The target is a Tubby C-terminal domain-containing protein from Bacillaceae, and the sequence used here may be a single domain of it. The binding site spans several β-strands and their neighbouring loops, and the binder is a nanobody (VHH).

Target sequence: MSFDFFYDVPTRITSNVEIDILNKDRKVEYQIQKYHRNIWQKLLALHFTTWFINVSLKDMNETKLEVAEDIGVAKRKWKLNGLSELQGVILTDTSKFKMSEKKLEFSYQGKQYLISKQTSSKQTSFYEGTDLIVVMEENSKTPPRTNYITLEKESCLPIPTILTMLHLFEIGV

Starting nanobody: QLQLVESGGGLVQAGGSMRLSCAASRNIRNYNVGWHRQAPGKQRELVAKIIARFIEYADSVKGRFTISRDNTKNTVYLQMNSLKVEDTAVYYCAAKLIPEDEEYWGQGTQVTVSS

Predicted complex (target, then binder):
């Protein structure tokens, strides 16, 4: 099976450890990390483990290319705040029954986007409108595991933004 | 509106092989396409599914069944080898376009495996 990127998911997904994302030549191209903005967020997350999930992605020059910041109050939401033209876009957890299916949705430039995974499946599908643009496949249901990412169709979304959203979906949705 | 027509079912001896076809009325590239089966008195269960190049199988059929697709013919196949009596069921093709929450089913085709 061919793929464009891959990365190893740590055994503890609550870890703030930096994760290398490798390209198809098996070279590290990006690094991605879950973080808390301050110590108070970290302390509150000890009691409310799903709170304050922020994700940042950087290149090998330490430039933060994309950031997704937790802004959820009543519903789980994240705001993109990186260098991409998607700055300010709101990602919303639209899952109804997480025991069966997880969903993350947003709108950009008049198009609707959906990241979806059936809980029993090893596959995550990323749609631009009705076009399948990305598939992510895990090699095991339990950590440690590797996620393989295949770009199925060209999209107006930048690759760093796509990777950030997929990891956010993995750990926060 | 998407239409799915299954074909290829019938009677086969245990240990034999059979290929099912699911012909779609239009392009199904963006659909999650799968084969399901329902034996008498049992709940319908997923057998295999395919989206883009990615394939998943039920544990009970791994190594014996192969799902494939031919996008030029808008057709998805299920090659069934080393058939067992417990594979006897009505086999259904299903296609789902997740963003539209649209799911389409074929009429089903009977597969009977005799001992």
């Amino acid at each position: 099976m061919s793929f464009d990127f891959f990365y190893d998911v740590p055994t503890r997904i609550t870890s703030n450890v930096e994760i290398d994302i490798l390209n198809k030549d098996r070279k590290v191209e990006y690094q991605i990390q879950k973080y808390h903005r301050n110590i108070w967020q970290k302390l509150l997350a000890l009691h409310f483990t799903t709170w304050f999930i922020n994700v940042s992605l950087k290149d090998m020059n330490e430039t933060k290319l994309e950031v997704a910041e937790d802004i959820g109050v009543a519903k789980r939401k994240w705001k993109l705040n990186g260098l991409s033209e998607l700055q300010g876009v709101i990602l919303t957890d639209t899952s109804k029954f997480k025991m069966s299916e997880k969903k993350l949705e947003f709108s950009y430039q008049g198009k609707q986007y959906l990241i979806s995974k059936q809980t029993s499946s090893k596959q995550t599908s990323f749609y631009e409108g009705t076009d399948l643009i990305v598939v992510m496949e895990e090699n095991s249901k339990t950590p440690p595991r590797t996620n393989y990412i295949t770009l199925e169709k060209e999209s107006c979304l930048p690759i760093p933004t796509i990777l950030t959203m997929l990891h956010l979906f993995e750990i926060g949705v | 509106q998407l239409q799915l027509v299954e074909s290829g079912g019938g009677l086969v001896q245990a240990g034999g092989s059979m290929r099912l076809s699911c012909a779609a009325s239009r392009n199904i590239r963006n659909y999650n396409v799968g084969w399901h089966r329902q034996a008498p008195g049992k709940q319908r269960e997923l057998v295999a599914k395919i989206i883009a190049r990615f394939i998943e199988y039920a544990d009970s059929v791994k190594g014996r069944f192969t799902i494939s697709r031919d996008n030029t013919k808008n057709t998805v196949y299920l090659q069934m080898n080393s058939l067992k009596v417990e594979d006897t069921a009505v086999y259904y093709c299903a296609a789902k376009l997740i963003p539209e929450d649209e799911e389409y089913w074929g009429q089903g085709t009977q597969v009977t495996v005799s001992s």

Every structure and outcome described here is computed, and none rests on a binding measurement. Residues are numbered sequentially along each chain, without an antibody numbering scheme.

In the starting model, the nanobody's CDR1 lies against target residues Thr130 to Leu132, CDR2 reaches from Ser121 across Val135 to Glu152, and CDR3 rests on Leu114, Tyr127 and Thr130. All substitutions are in the nanobody, and each variant is made from, and compared with, the best design so far.

## Variant 1: position 55

What does Ile55Pro, in CDR2, do to binding?

Prediction: The variant is predicted to bind far better and is carried forward. Isoleucine only grazes target Gln123, and proline only grazes Gln123 and Glu137. The neighbouring binder residue Phe54, however, trades its packing against Gln123 for a backbone hydrogen bond to it. Proline restricts the backbone, so it may hold CDR2 in a shape that suits this bond.

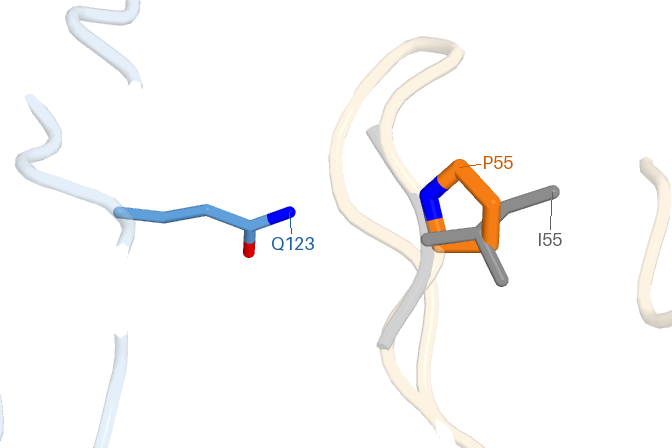
Ile55Pro beside target Gln123, with the old side chain in gray, the new one in orange and the target's residues in blue. The close-ups each come from a single predicted structure, whose polar contacts are dashed; a bond that most other predictions lack is treated as absent in the text.

## Variant 2: positions 49 and 97

How does Lys49Leu + Leu97Ile fare?

Prediction: Predicted affinity falls steeply. In the best design so far, binder Lys49 in CDR2 hydrogen-bonds to target Gln118, and Leu97 in CDR3 rests against target Thr130. The variant cannot be placed reliably on the target. A leucine side chain cannot form that hydrogen bond, and isoleucine branches closer to the backbone, so either substitution could be responsible.

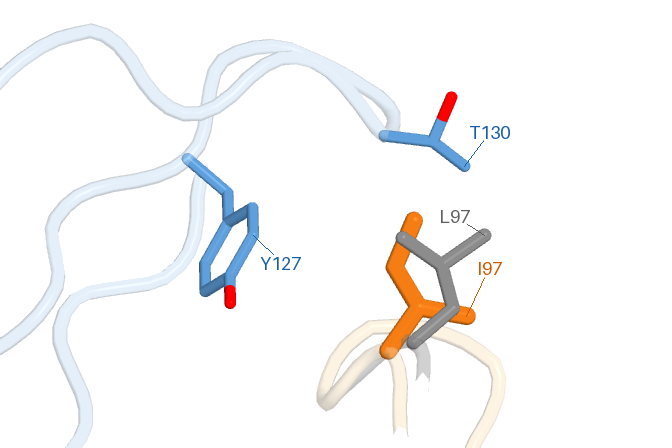
Leu97Ile near target Tyr127 and Thr130.

## Variant 3: positions 54 and 97

What follows from Phe54Leu + Leu97Met?

Prediction: This pair is predicted to bind much worse. The ring of binder Phe54 lies on target Val135 and Thr150, while Leu97 meets target Thr130. Both replacements remain hydrophobic, yet no dependable complex emerges. Shape may matter here, although the two effects cannot be separated.

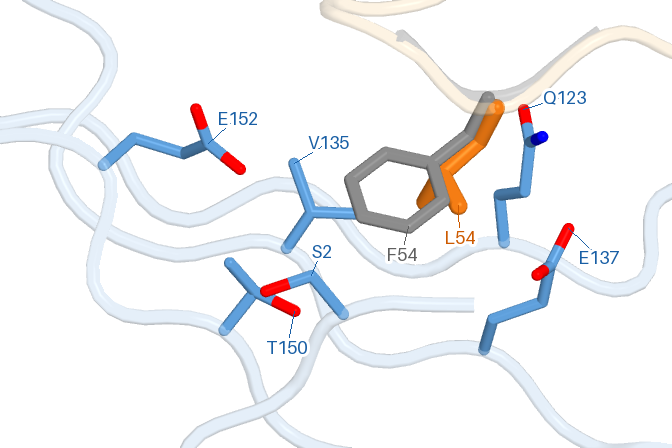
Phe54Leu, laid onto the earlier design's pose, among target Gln123, Val135, Glu137 and Thr150.

## Variant 4: positions 54 and 99

Does Phe54Ala + Pro99Ile help or hurt?

Prediction: It is predicted to diminish binding greatly. Alanine removes the ring that covers target Val135 and Thr150, and isoleucine replaces a CDR3 proline seated on target Leu114 and Tyr127. The new binding arrangement is uncertain; lost packing and an altered loop shape are both plausible causes.

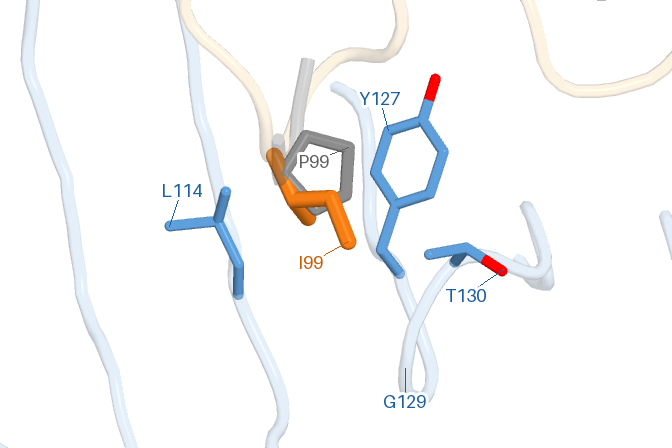
Pro99Ile, overlaid on the earlier design's pose, with target Leu114, Tyr127, Gly129 and Thr130.

## Variant 5: position 54

What is the effect of Phe54Lys alone?

Prediction: Predicted affinity falls sharply. A flexible, charged side chain replaces the ring on target Val135 and Thr150, and the model finds no convincing fit. Target Glu137 is close by, but any attraction to it apparently fails to compensate.

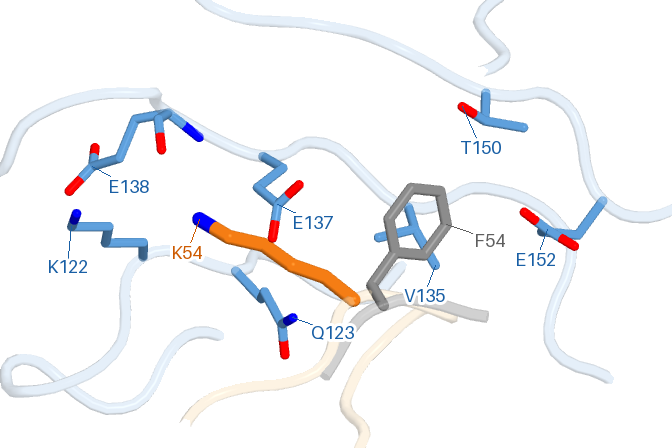
Phe54Lys, superimposed on the earlier design's pose, near target Val135, Glu137, Thr150 and Glu152.

## Variant 6: position 51

How does binding respond to Ile51Thr, in CDR2?

Prediction: The variant is predicted to bind far worse. Binder Ile51 makes a hydrophobic contact with target Leu132, whereas the threonine variant has no trustworthy placement. Threonine is smaller and more polar, which probably makes it a poor partner for that leucine.

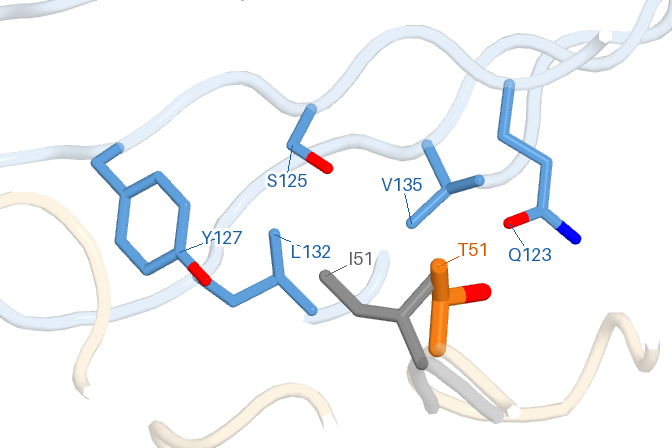
Ile51Thr, laid onto the earlier design's pose, facing target Ser125, Leu132 and Val135.

## Variant 7: position 54

What happens with Phe54Tyr, which adds a hydroxyl to the ring?

Prediction: The substitution is predicted to diminish binding severely. Phenylalanine fits against target Val135 and Thr150, but with tyrosine the complex is too uncertain for contacts to be assigned. The hydroxyl may lack room or a hydrogen-bond partner that far from the backbone.

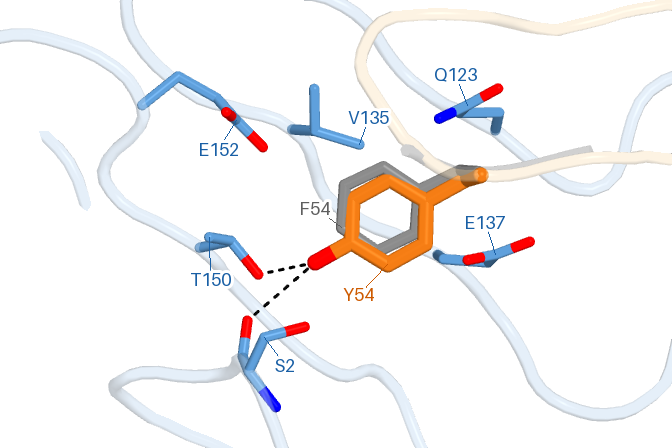
Phe54Tyr with target Gln123, Val135, Glu137 and Thr150.

## Variant 8: positions 30 and 52

Where does Asn30Tyr + Ala52Met rank?

Prediction: Its predicted affinity falls far below that of the best design so far. Binder Asn30, in CDR1, hydrogen-bonds to target Asp131 and to the backbone of Thr130 and Leu132, while its own backbone bonds to target Tyr127. Binder Ala52 sits against target Glu152. Both replacements are bulkier and may crowd the interface, but the variant lacks a reliable pose and neither can be singled out.

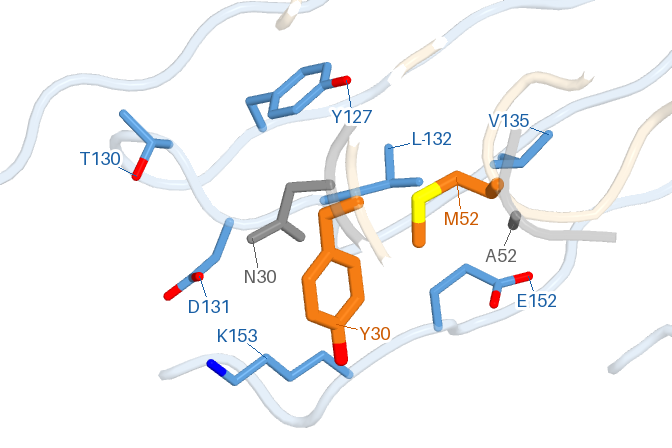
Asn30Tyr + Ala52Met, overlaid on the earlier design's pose, near target Thr130, Asp131, Leu132 and Glu152.

## Variant 9: position 32

What does Asn32Val, in CDR1, do to binding?

Prediction: Predicted affinity rises, and Val32 joins Pro55 in the best design so far. Asparagine has no consistent contact with the target. Valine brushes target Tyr127, and binder Pro99 gains packing against target Gly129. These small changes explain the result only in part; a nonpolar side chain may help the loops settle around the tyrosine.

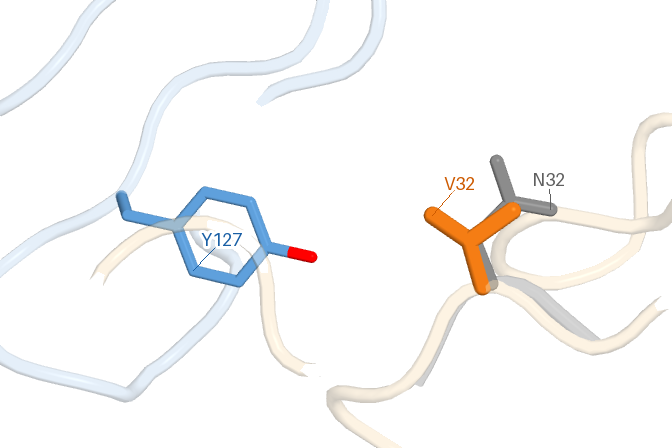
Asn32Val beside target Tyr127.

## Variant 10: position 54

How does Phe54Gln fare?

Prediction: It is predicted to bind worse. Glutamine keeps the backbone hydrogen bond to target Gln123 and the packing with Val135 and Glu137, but loses the ring's contacts with target Met1 and Thr150. Binder Ile51 gains contact with target Gln123, while binder Lys62 comes close to target Lys122. The lost packing and the repulsion between lysines may both contribute.

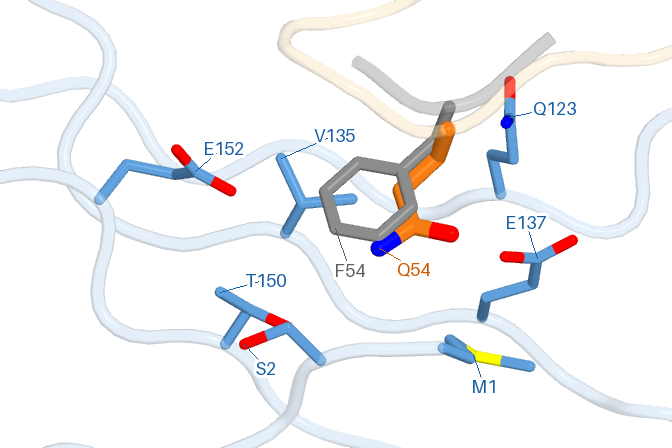
Phe54Gln among target Met1, Gln123, Val135, Glu137 and Thr150.

## Variant 11: position 30

Does Asn30Lys help or hurt?

Prediction: It is predicted to diminish binding greatly. Asparagine's short amide bonds to the target segment from Thr130 to Leu132, and with lysine no credible complex is found. Lysine could in principle pair with target Asp131, but it is probably too long to reproduce the amide's bonds.

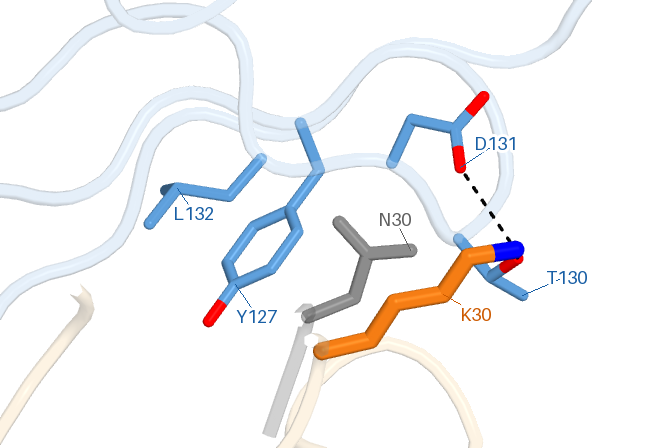
Asn30Lys against target Tyr127, Thr130, Asp131 and Leu132.

## Variant 12: positions 51 and 100

What follows from Ile51Leu + Glu100Leu?

Prediction: The pair is predicted to boost binding, and both substitutions are kept alongside Val32 and Pro55. Where Ile51 meets target Leu132, Leu51 also reaches Gln123, Ser125 and Val135. In CDR3, Leu100 rests on target Thr130 as glutamate did, without the negative charge. Binder Lys49 loses its hydrogen bond to target Gln118. The broader packing at position 51 is a plausible source of the gain, but neither substitution is tested alone.

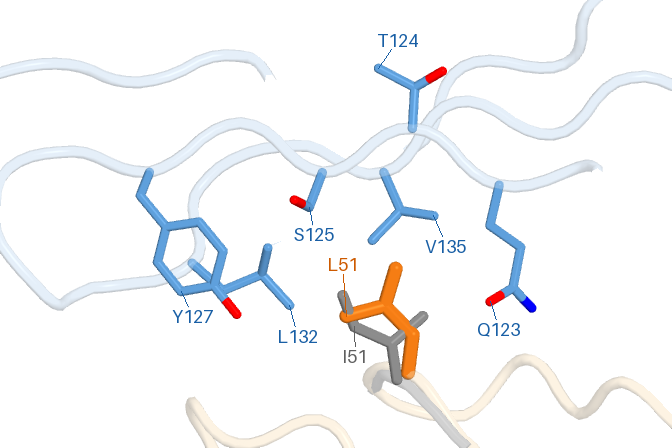
Ile51Leu facing target Gln123, Ser125, Leu132 and Val135.

## Variant 13: position 51

What is the effect of Leu51Tyr?

Prediction: The variant is predicted to bind much worse. Tyrosine keeps contact with target Gln123 but gives up Ser125, Leu132 and Val135, and binder Lys49 loses a hydrogen bond to target Ser121. Taken with the threonine result, this suggests that the patch suits a medium-sized aliphatic side chain.

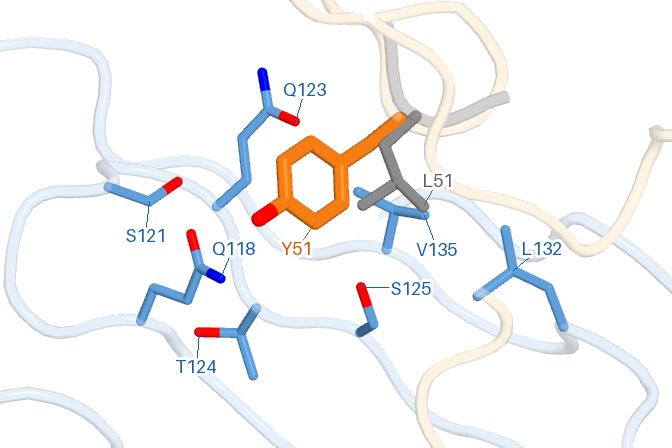
Leu51Tyr with target Ser121, Gln123, Ser125, Leu132 and Val135.

## Variant 14: positions 30 and 99

How does binding respond to Asn30Lys + Pro99Leu?

Prediction: Predicted affinity falls by a wide margin. The pair removes the amide that bonds to target Thr130, Asp131 and Leu132, along with the proline lying on target Tyr127 and Gly129, and leaves the binding mode unresolved. Asn30Lys is already very damaging alone in variant 11, so this result says little about Pro99Leu.

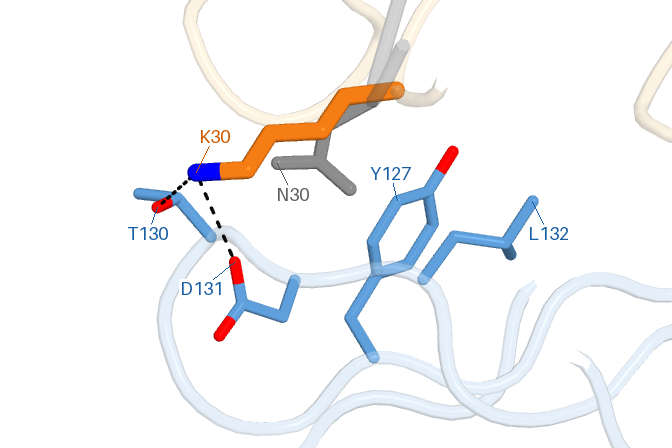
Asn30Lys near target Tyr127, Thr130, Asp131 and Leu132.

## Variant 15: position 30

What happens with Asn30Gly, which removes the side chain?

Prediction: The substitution is predicted to diminish binding. Glycine retains the backbone hydrogen bond to target Tyr127, but the contacts with Thr130, Asp131 and Leu132 disappear. Next door, binder Arg29 loses its bonds to the backbone of target Leu132 and Glu152 and its packing against Lys153. Asn30 therefore seems to help position its neighbour as well.

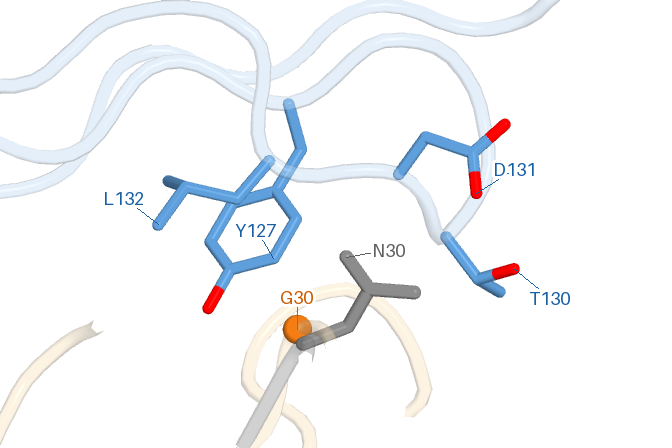
Asn30Gly beside target Tyr127, Thr130, Asp131 and Leu132.

## Variant 16: position 54

Where does Phe54Asn rank?

Prediction: Predicted affinity is essentially unchanged, and Phe54 stays. Asparagine preserves the backbone bond to target Gln123 and the packing with Glu137. It loses contact with target Val135 and Thr150 but adds a hydrogen bond to Glu137, which may offset the loss. The longer glutamine makes no such bond in variant 10, although that design also lacks Leu51 and Leu100.

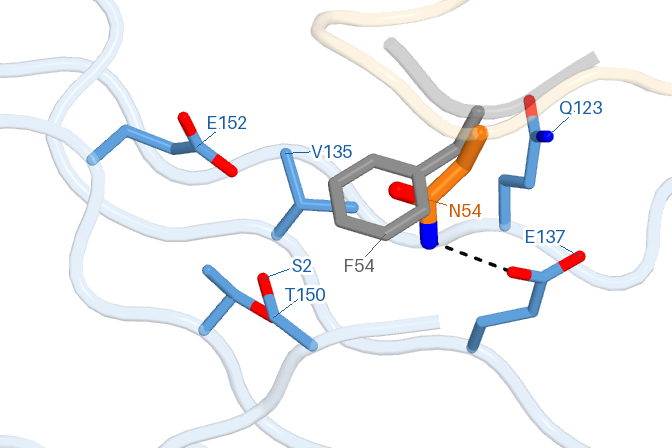
Phe54Asn among target Gln123, Val135, Glu137 and Thr150.

## Variant 17: position 30

How does Asn30Leu fare?

Prediction: It is predicted to bind worse. Leucine is close to asparagine in size, yet it makes none of the hydrogen bonds and only skims target Thr130 and Asp131. Binder Arg29 again loses its hold on target Leu132, Glu152 and Lys153. New packing of binder Phe54 against target Glu152, and of binder Pro99 against target Thr130, apparently cannot replace the polar network.

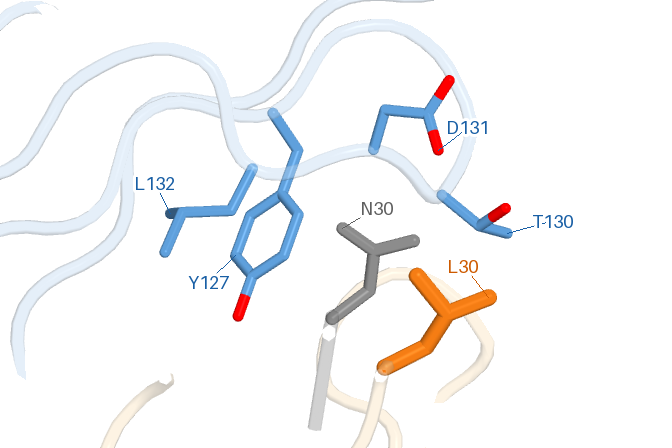
Asn30Leu against target Tyr127, Thr130, Asp131 and Leu132.

## What this target wants from a binder

The best design overall carries Asn32Val + Ile51Leu + Ile55Pro + Glu100Leu. It is predicted to bind far better than the starting nanobody, and its interface is modelled with confidence.

Final nanobody: QLQLVESGGGLVQAGGSMRLSCAASRNIRNYVVGWHRQAPGKQRELVAKILARFPEYADSVKGRFTISRDNTKNTVYLQMNSLKVEDTAVYYCAAKLIPLDEEYWGQGTQVTVSS

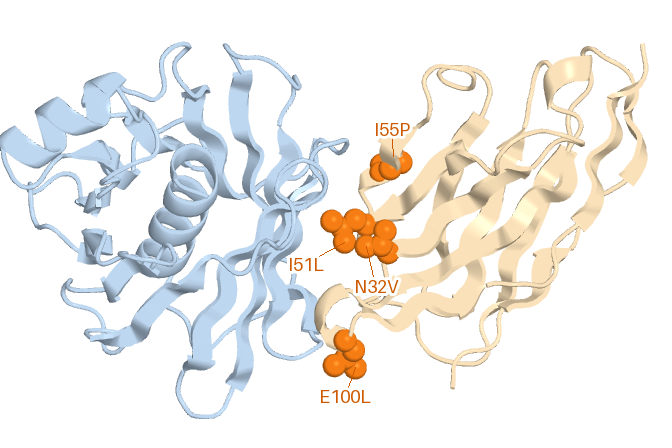
The whole final complex, with the target in pale blue, the binder in pale orange and the side chains that differ from the start as orange spheres.

In CDR1, the predictions favor asparagine at position 30, hydrogen-bonded to the target from Thr130 to Leu132, with Arg29 reaching the target backbone beside it. They also prefer valine to asparagine at position 32, near target Tyr127.

In CDR2, they favor a medium-sized aliphatic residue at position 51, with leucine spreading across target Gln123, Ser125, Leu132 and Val135. Proline at 55 brings a large predicted gain despite little direct contact. Position 54 bonds through its backbone to target Gln123 and accepts either phenylalanine, packed against target Val135 and Thr150, or asparagine, bonded to target Glu137.

Around these positions, binder Arg53 forms a salt bridge with target Glu152, binder Lys49 and Glu56 bond to target Ser121, and the nonpolar CDR3 stretch from Leu97 to Leu100 covers target Tyr127, Gly129 and Thr130. None of these binder residues is varied alone, so their individual requirements are less certain.

The predictions argue against lysine, glycine or leucine at position 30, threonine or tyrosine at 51, and lysine, tyrosine or glutamine at 54.